# A minibinder strand between two strands of AcrIIA9

A methionine sat midway along a short strand of the target, an AcrIIA9 family Cas9 inhibitor from Listeria, its flexible, hydrophobic side chain lying against a helix of the starting 84-residue minibinder. Every structure and outcome here came from computation, with nothing measured at the bench.

Target sequence, possibly one domain of the protein: MGTIDIKDWTIKQNAIQKMLKEMEEEHTGTDDIVHNWICEQDDITLFEGVMKKGRTIKDAIQYCATKASSQKTDNVAMIDDQTVFSWIREYFLLEKLPNNKGKAVVKANAT

Starting binder sequence: MSEEIIKIYIELLKYAQNGNPEDVIDAALELIKEKDIDGLGGFTIFAVYFDDEDDEDDPEKQIERLLKALEKFIEKRRKARRRR

The predicted pose of the binder on its target:
């Protein structure tokens, strides 16, 4: 349970609302999987990262695609969820926005 | 190619008629779950398709690339389990 911190609770709620606003636009099942994972974390540093200017779930997923490129076979890579989620957290903790290169399609199966 | 992978290849040919690599990837992930390939039926897996070349008109090649990536993923996972 732990002690209630109004500042931490406010940051979490603001981060959740920011992500919900993003999800009101056209989005994929992969976006939903990542969104749900973030909301399940009890991690104030992650939520502070979500509130940084210019950070989105769609860009986080493209960051993961860039990270996955070293593991590709021809033009496809398959990555376990724990690794992808660690890269999602890494993206939101970056001091500066990464330089996004090309586009990649990222698909995931839901359990 | 293992027997499990050959079964996925045959099923994916049905989806390749649509010519969309996203549909093939979705179908492959569903088949892995449905058939519990290598015990992966309960796991979330991310498949990343890099649009490096305009070779999307050859669906059999797309399937072969995807299944090669799946075999590599399975082999790496099996190695990790053996080290424990």
């Amino acid at each position: 349970m732990g002690t209630i911190d109004i500042k931490d609770w406010t940051i979490k709620q603001n981060a959740i609302q920011k992500m919900l606003k993003e999800m009101e636009e056209e989005h994929t099942g992969t976006d939903d999987i990542v969104h749900n994972w973030i909301c399940e974390q009890d991690d104030i540093t992650l939520f502070e990262g979500v509130m940084k200017k210019g950070r989105t779930i769609k860009d986080a997923i493209q960051y993961c695609a860039t990270k996955a490129s070293s593991q590709k076979t021809d033009n496809v890579a398959m990555i376990d969820d724990q690794t992808v989620f660690s890269w999602i957290r890494e993206y939101f903790l970056l001091e500066k926005l990464p330089n996004n290169k090309g586009k990649a399609v990222v698909k995931a199966n839901a359990t | 190619m293992s027997e499990e992978i050959i079964k996925i290849y045959i099923e994916l040919l049905k989806y390749a008629q649509n010519g969309n690599p996203e549909d093939v990837i979705d179908a492959a992930l569903e088949l892995i779950k449905e058939k519990d390939i290598d015990g992966l039926g309960g796991f979330t897996i991310f498949a990343v398709y890099f649009d490096d070349e305009d070779d999307e008109d050859d669906p059999e090649k797309q399937i072969e690339r995807l299944l090669k990536a799946l075999e590599k993923f399975i082999e790496k996972r099996r190695k990790a389990r053996r080290r424990r």

That methionine was M78. Binder residues 45 to 50 formed a strand that made backbone hydrogen bonds with two target strands, V76 to D80 and A104 to N109. The binder's helix 3 covered M78, and its helix 2 lay against target K107. Each candidate carried replacements in the best binder so far, called the template.

## The central strand and its flanks

With G42T/A47W in place, predicted binding was weaker than for the starting template. Binder position 42 only grazed target T111 with either residue. A47 had offered just a backbone hydrogen bond to target K107; tryptophan kept it and added packing on target V76 and M78. Nearby, binder K76 lost its hydrogen bond to target Q71. The large ring may have crowded the space over M78, though the loop replacement could also have been responsible.

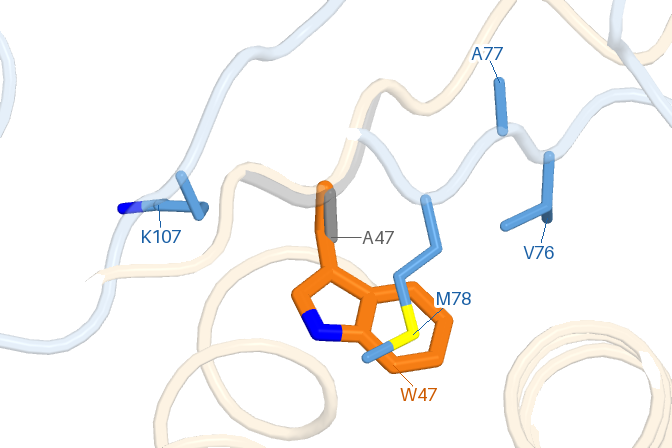
A47W near target V76, A77, M78 and K107, with the old side chain gray, the new one orange and target residues blue. Throughout, dashed lines are the polar contacts of just the one model drawn; the text goes by what most predictions agree on, which may be fewer bonds.

Predicted binding after F46M/Y49A was sharply reduced. Binder F46 had packed among target T30, D81, V84, F85 and A108, with its backbone bonded to I79. M46 lost all of this and bonded to target K107 instead, while binder position 49 switched backbone partners from V105 to A77. The strand had changed its pairing, which suggested that one or both aromatic rings helped to hold it in register.

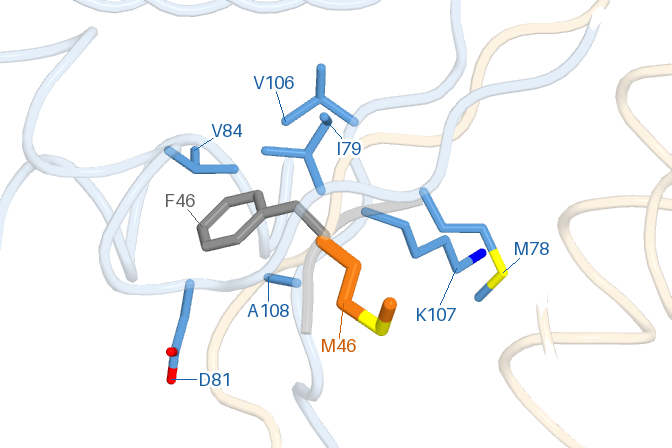
F46M with target M78, I79, D81, V84, V106, K107 and A108.

The D51Y/R65S variant gained predicted affinity and became the template. Binder D51 had scarcely reached target K103, whereas Y51 formed a backbone hydrogen bond with it and packed on K103 and V105. A tyrosine ring can lie along both a valine and the hydrocarbon stem of a lysine, and here it probably helped extend the strand pairing. Binder S65 kept the arginine's contact with target D74 and added a hydrogen bond. Either replacement could have supplied the gain.

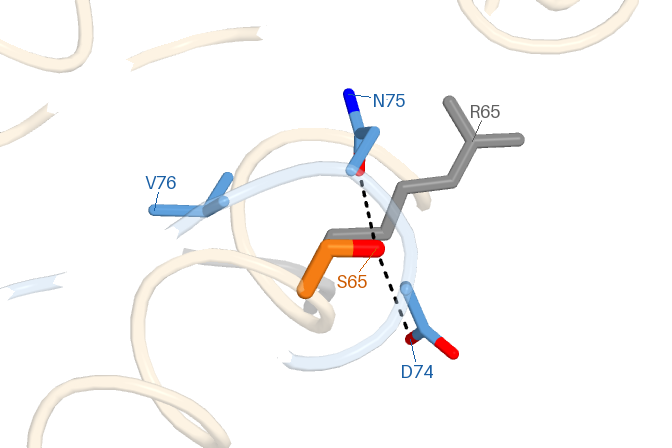
R65S beside target D74, N75 and V76.

With G41A/I45Y in place, modelled binding was stronger again, and both replacements were carried forward. Binder A41 merely brushed target N109. I45 had contributed hydrogen bonds to N109 through its backbone; Y45 kept the strand pairing and also packed on target M78 and N109. Aromatic rings sit well against methionine, making this a plausible source of the gain, although it was not separated from the alanine.

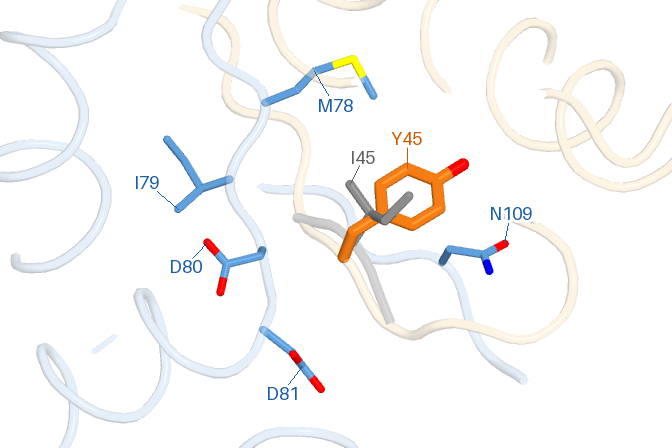
I45Y with target M78, I79, D80, D81 and N109.

## The loop before the strand, and helix 2

Predicted binding after G42N/F43H was essentially unchanged, so the template stayed. Binder N42 was as peripheral to target T111 as the glycine had been, and H43 made the same backbone hydrogen bond to target N109 as F43. Since that bond used the main chain, the side chain probably mattered little.

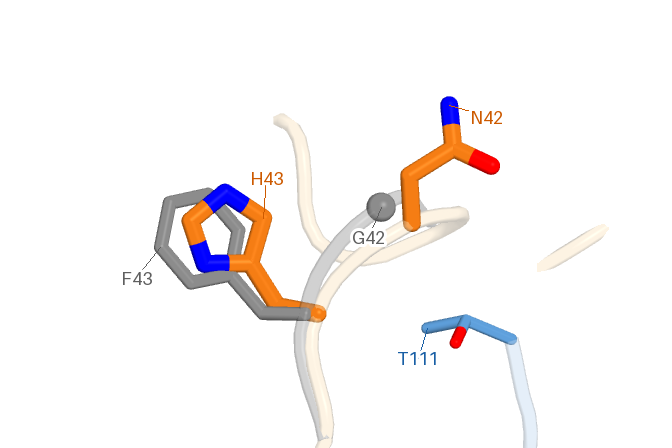
G42N/F43H near target T111.

The E22H/A47V variant kept about the same predicted affinity and was not adopted. Binder H22 still packed on target V105 and K107 but lacked the glutamate's salt bridge to K107. V47, a branched residue well suited to strands, kept its backbone bond and reached target M78. A small loss and a small gain may have cancelled, or neither may have mattered much.

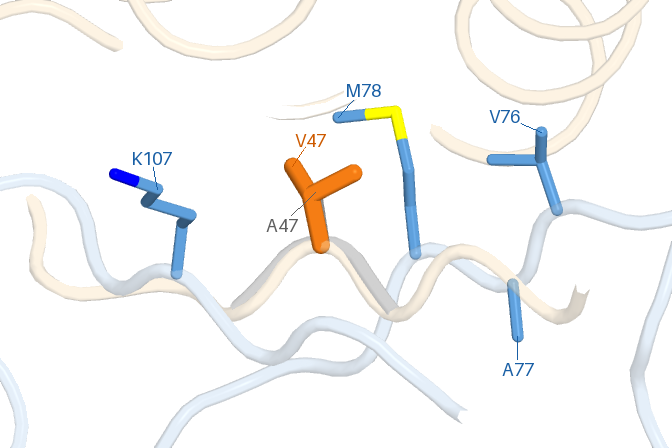
A47V among target V76, A77, M78 and K107.

With L29F/F46I in place, computed binding was weaker than for the template. Binder F29 widened the leucine's contact from target K107 to include A108 and N109. I46 kept the backbone bond to target I79 and packed on I79, V84 and A108, but no longer reached T30, D81 or F85. The shorter side chain apparently underfilled the pocket, a likelier cause than the added packing at position 29.

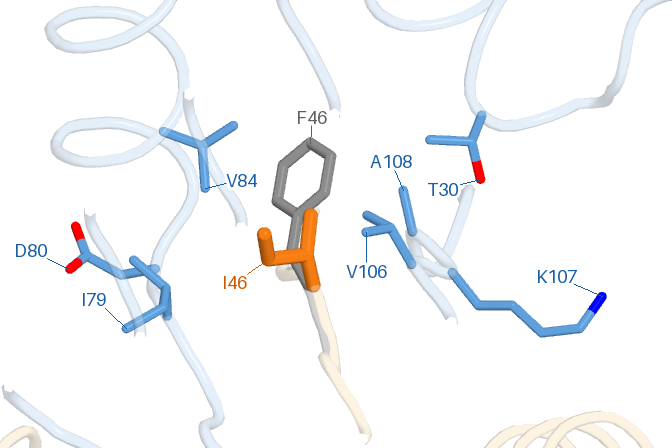
F46I with target T30, I79, D80, V84, V106, K107 and A108.

## Aromatic side chains on the strand and helix 3

Predicted binding after F50R/F73Q was greatly reduced, and the binder could no longer be placed reliably on the target. In the template, binder F50 had packed against target A68, S69, K72, N75 and A104, while F73 had covered M78, I79 and D80. A charged arginine and a polar glutamine were presumably poor substitutes for these rings, but there were no trustworthy new contacts to show which mattered more.

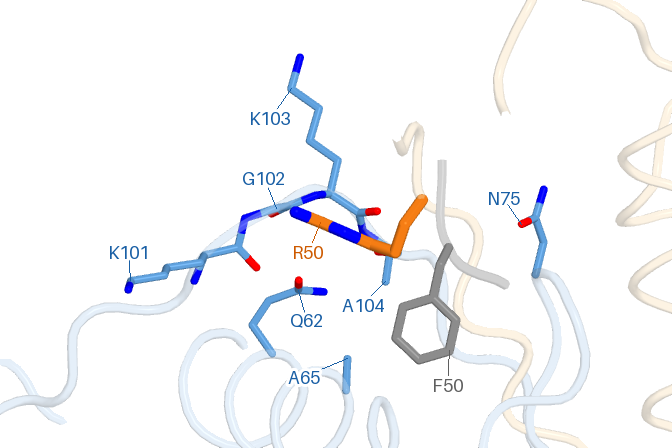
F50R, with the variant laid onto the earlier design's pose, near target A65, N75, K103 and A104.

The E53D/F73S variant also lost much of its predicted affinity, with no dependable binding position. Binder E53 had formed a salt bridge with target K72 and touched N75; aspartate kept the charge on a shorter arm. Serine was the more drastic change, removing the ring that had covered target M78 and I79. Position 73 was common to both unplaced candidates, which made it the leading suspect.

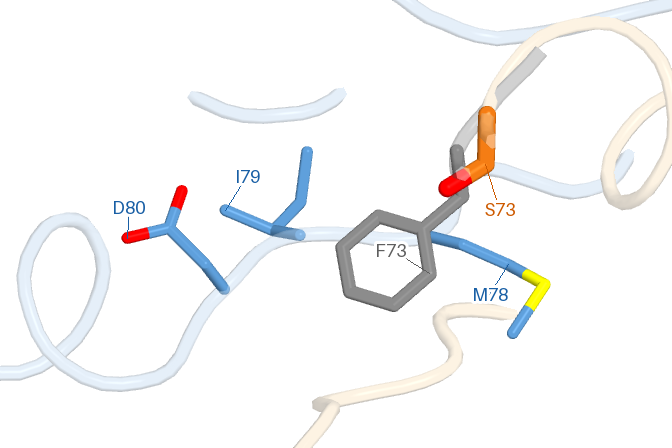
F73S with target M78, I79 and D80.

With Y45I/Y51D in place, modelled binding was weaker. These replacements undid the two new tyrosines while leaving binder A41 and S65. I45 kept its backbone bonds to target N109 but lost the packing on M78 and N109. D51 lost the backbone bond to target K103 and the packing on K103, A104 and V105. The tyrosines therefore contributed as a pair, although their individual shares remained unknown.

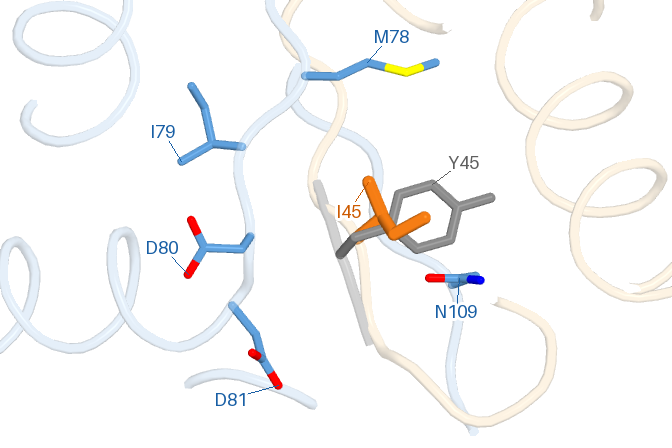
Y45I with target M78, I79, D80, D81 and N109.

Predicted binding after F46Y/F73M was much reduced. Binder Y46 retained most of the phenylalanine's neighbors and gained target V106, but lost F85. M73 still packed on target M78 and I79 but missed D80. These modest shifts did not fully explain so large a drop. Possibly the tyrosine hydroxyl was costly to bury, or flexible methionine covered the surface less well than a flat ring.

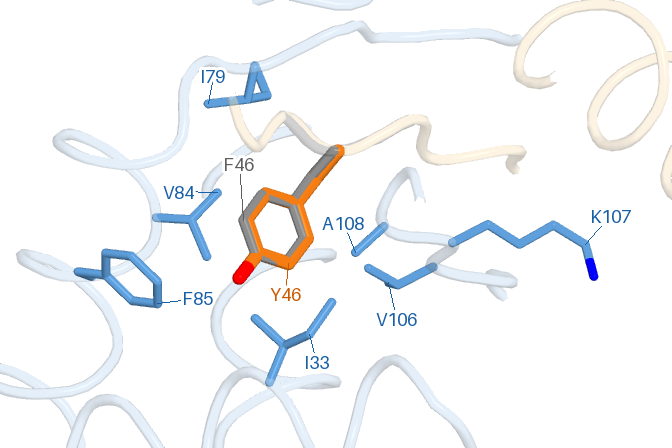
F46Y among target I33, I79, V84, F85, V106, K107 and A108.

## Along the target's C-terminal stretch

The L29Y/A47M variant held its predicted affinity, leaving the template in place. Binder Y29 hydrogen-bonded to the backbone of target K107 and N109 and extended the leucine's packing to A108 and N109. M47 added contact with target M78. Meanwhile binder D26 stopped packing on K107, and binder K33 lost its hydrogen bond to the target's A110 backbone. The new contacts seemed to be traded for old ones.

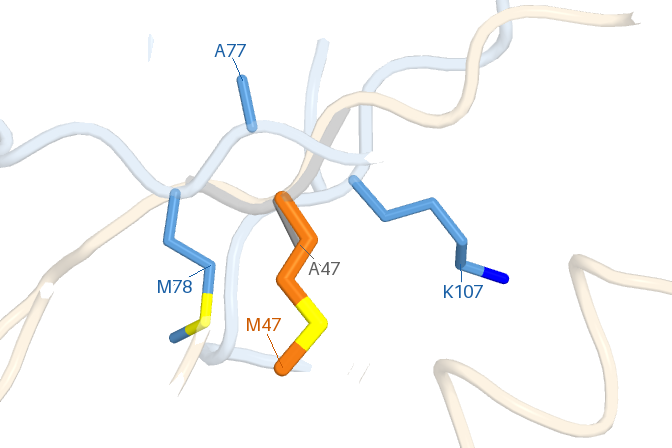
A47M beside target A77, M78 and K107.

With T44S/L66F in place, computed binding was weaker. Binder S44 kept the threonine's packing on target D81 and added hydrogen bonds to the backbone of D81 and T111. F66 packed on target M78, which the leucine had only skimmed, while binder K72 lost its bond to the backbone of target Q71. With mostly added contacts, the decline had no clear explanation; crowding near M78 was one possibility.

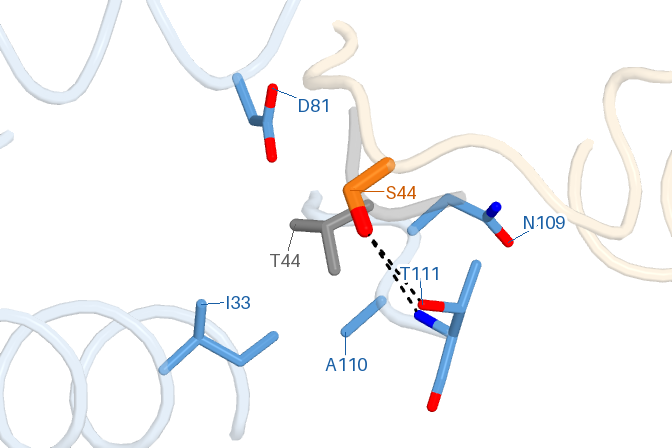
T44S with target I33, D81, N109, A110 and T111.

Predicted binding after G42S/Y45H/F46L fell steeply. Binder S42 remained at the fringe near target T111, and H45 preserved the tyrosine's contacts with M78 and N109. L46 packed on target V84, V106 and A108 but gave up T30, D81 and F85, much as isoleucine had. Binder A69 also slipped off M78. The incompletely filled pocket at position 46 was the most plausible cause, though it was not tested alone.

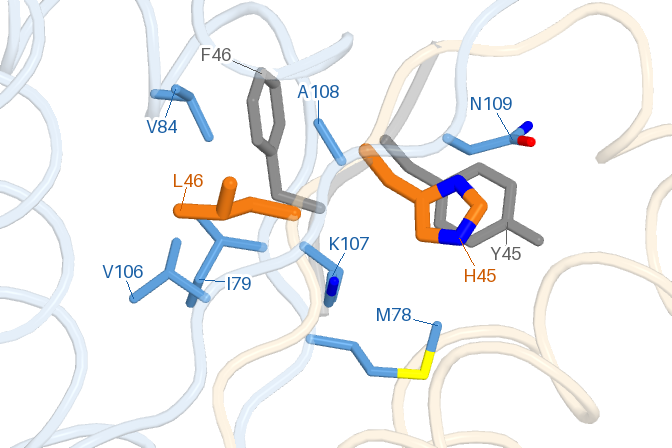
Y45H/F46L with target M78, I79, V84, V106, A108 and N109.

The E22A/K33F variant lost a great deal of predicted affinity. Binder A22 lacked both the glutamate's salt bridge to target K107 and its packing on V105 and K107. F33 could not make the lysine's hydrogen bond to the target's A110 backbone and hardly touched that residue. The salt bridge and that hydrogen bond had each disappeared earlier without a net cost, so the lost packing, the phenylalanine itself or the combined losses may have been responsible.

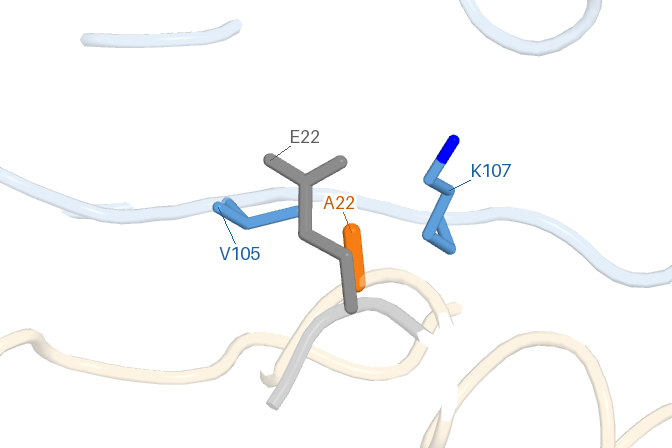
E22A beside target V105 and K107.

## The surface around target V76 and V105

With Y49F/K76A in place, modelled binding was about the same, and the template was retained. Binder F49 kept the backbone bond to target V105 and packed on V76, V105 and K107 in place of N75. Binder E22 and D26 lost their packing on K107, perhaps offsetting this. Binder K76 had only grazed target Q71, so alanine gave up little. The hydroxyl at position 49 appeared dispensable.

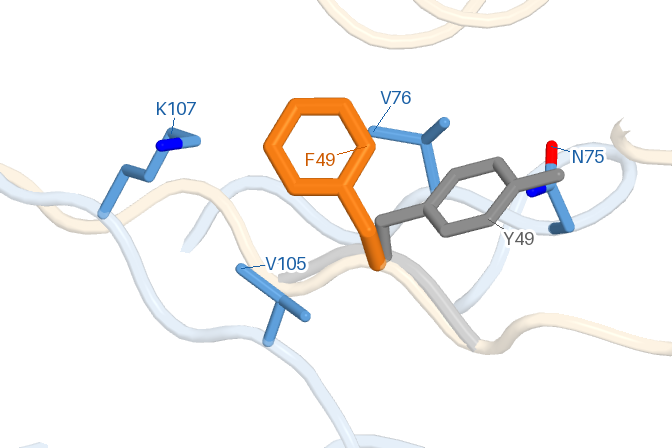
Y49F with target N75, V76, V105 and K107.

Predicted binding after P21L/A47V/D57E improved, and this candidate became the template. Binder L21 and E57 came lightly against target V105 and N75, respectively, where the old residues had made no lasting contact. V47 again reached target M78. As in the earlier valine candidate, binder I25 gained packing on V105, V48 on target A68, and F50 a further backbone hydrogen bond to N75. That candidate had shown no net gain, so valine could not take sole credit; removing proline may also have steadied helix 2.

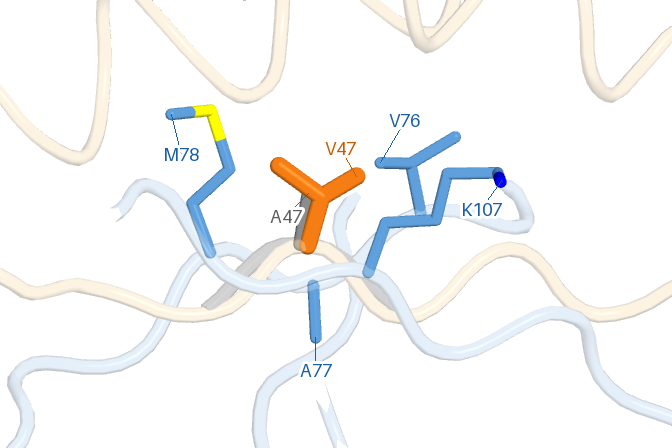
A47V with target V76, A77, M78 and K107.

The E22H/F43H variant kept its predicted affinity and did not displace the template. Binder H22 preserved the packing on target V105 and K107, with a hydrogen bond to K107 replacing the salt bridge. H43 again maintained the backbone bond to target N109. A negative charge at position 22 thus seemed unnecessary when a polar side chain occupied the same space.

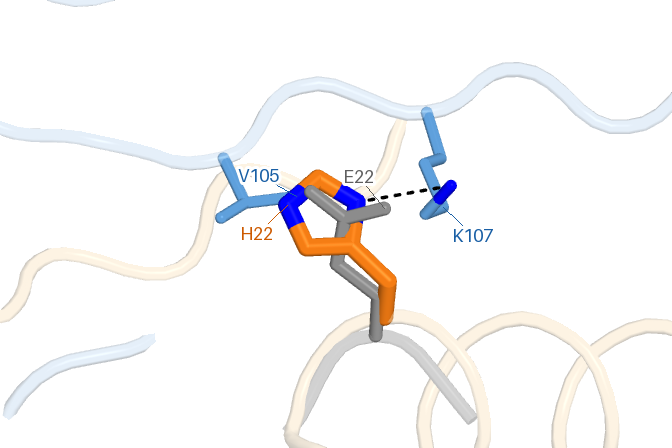
E22H beside target V105 and K107.

## The whole interface

The best design combined P21L/G41A/I45Y/A47V/D51Y/D57E/R65S. Its predicted binding was far stronger than that of the starting binder, and its interface was modelled with confidence.

Final binder sequence: MSEEIIKIYIELLKYAQNGNLEDVIDAALELIKEKDIDGLAGFTYFVVYFYDEDDEEDPEKQIESLLKALEKFIEKRRKARRRR

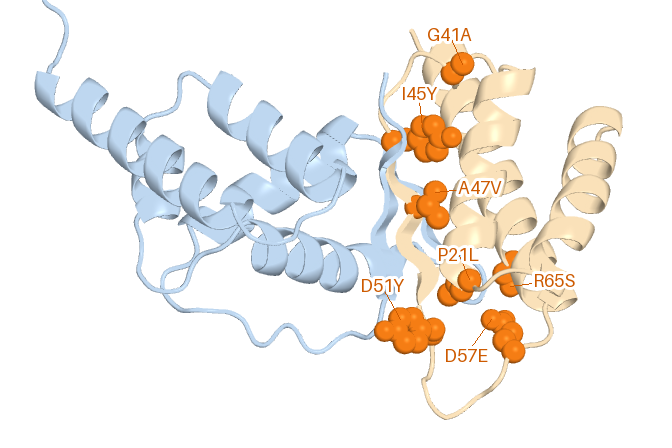
The final complex, with the target pale blue, the binder pale orange and side chains that differ from the start shown as orange spheres.

The predictions favored a binder strand paired with both target strands and flanked by aromatic side chains. Phenylalanine was preferred at binder position 46, in the pocket lined by target T30, V84, F85 and A108, and at 73, over M78 and I79. Every candidate that altered either had weaker predicted binding, although always with other replacements present. Binder F50, packed against the target's helix and K72, also looked worth keeping on thinner evidence. Tyrosines at 45 and 51 were favored together, against target M78 and N109 at one end and K103 to V105 at the other.

Binder position 47 suited a modest hydrophobic residue such as valine, 49 accepted either tyrosine or phenylalanine, and 22 accepted glutamate or histidine against target K107. Loop position 43 tolerated histidine. The predictions argued against small or polar substitutes for the main phenylalanines and against stripping helix 2 of both E22 and K33. Less certainly, they disfavored large rings at binder positions 47 and 66, where added contact with target M78 came with weaker predicted binding.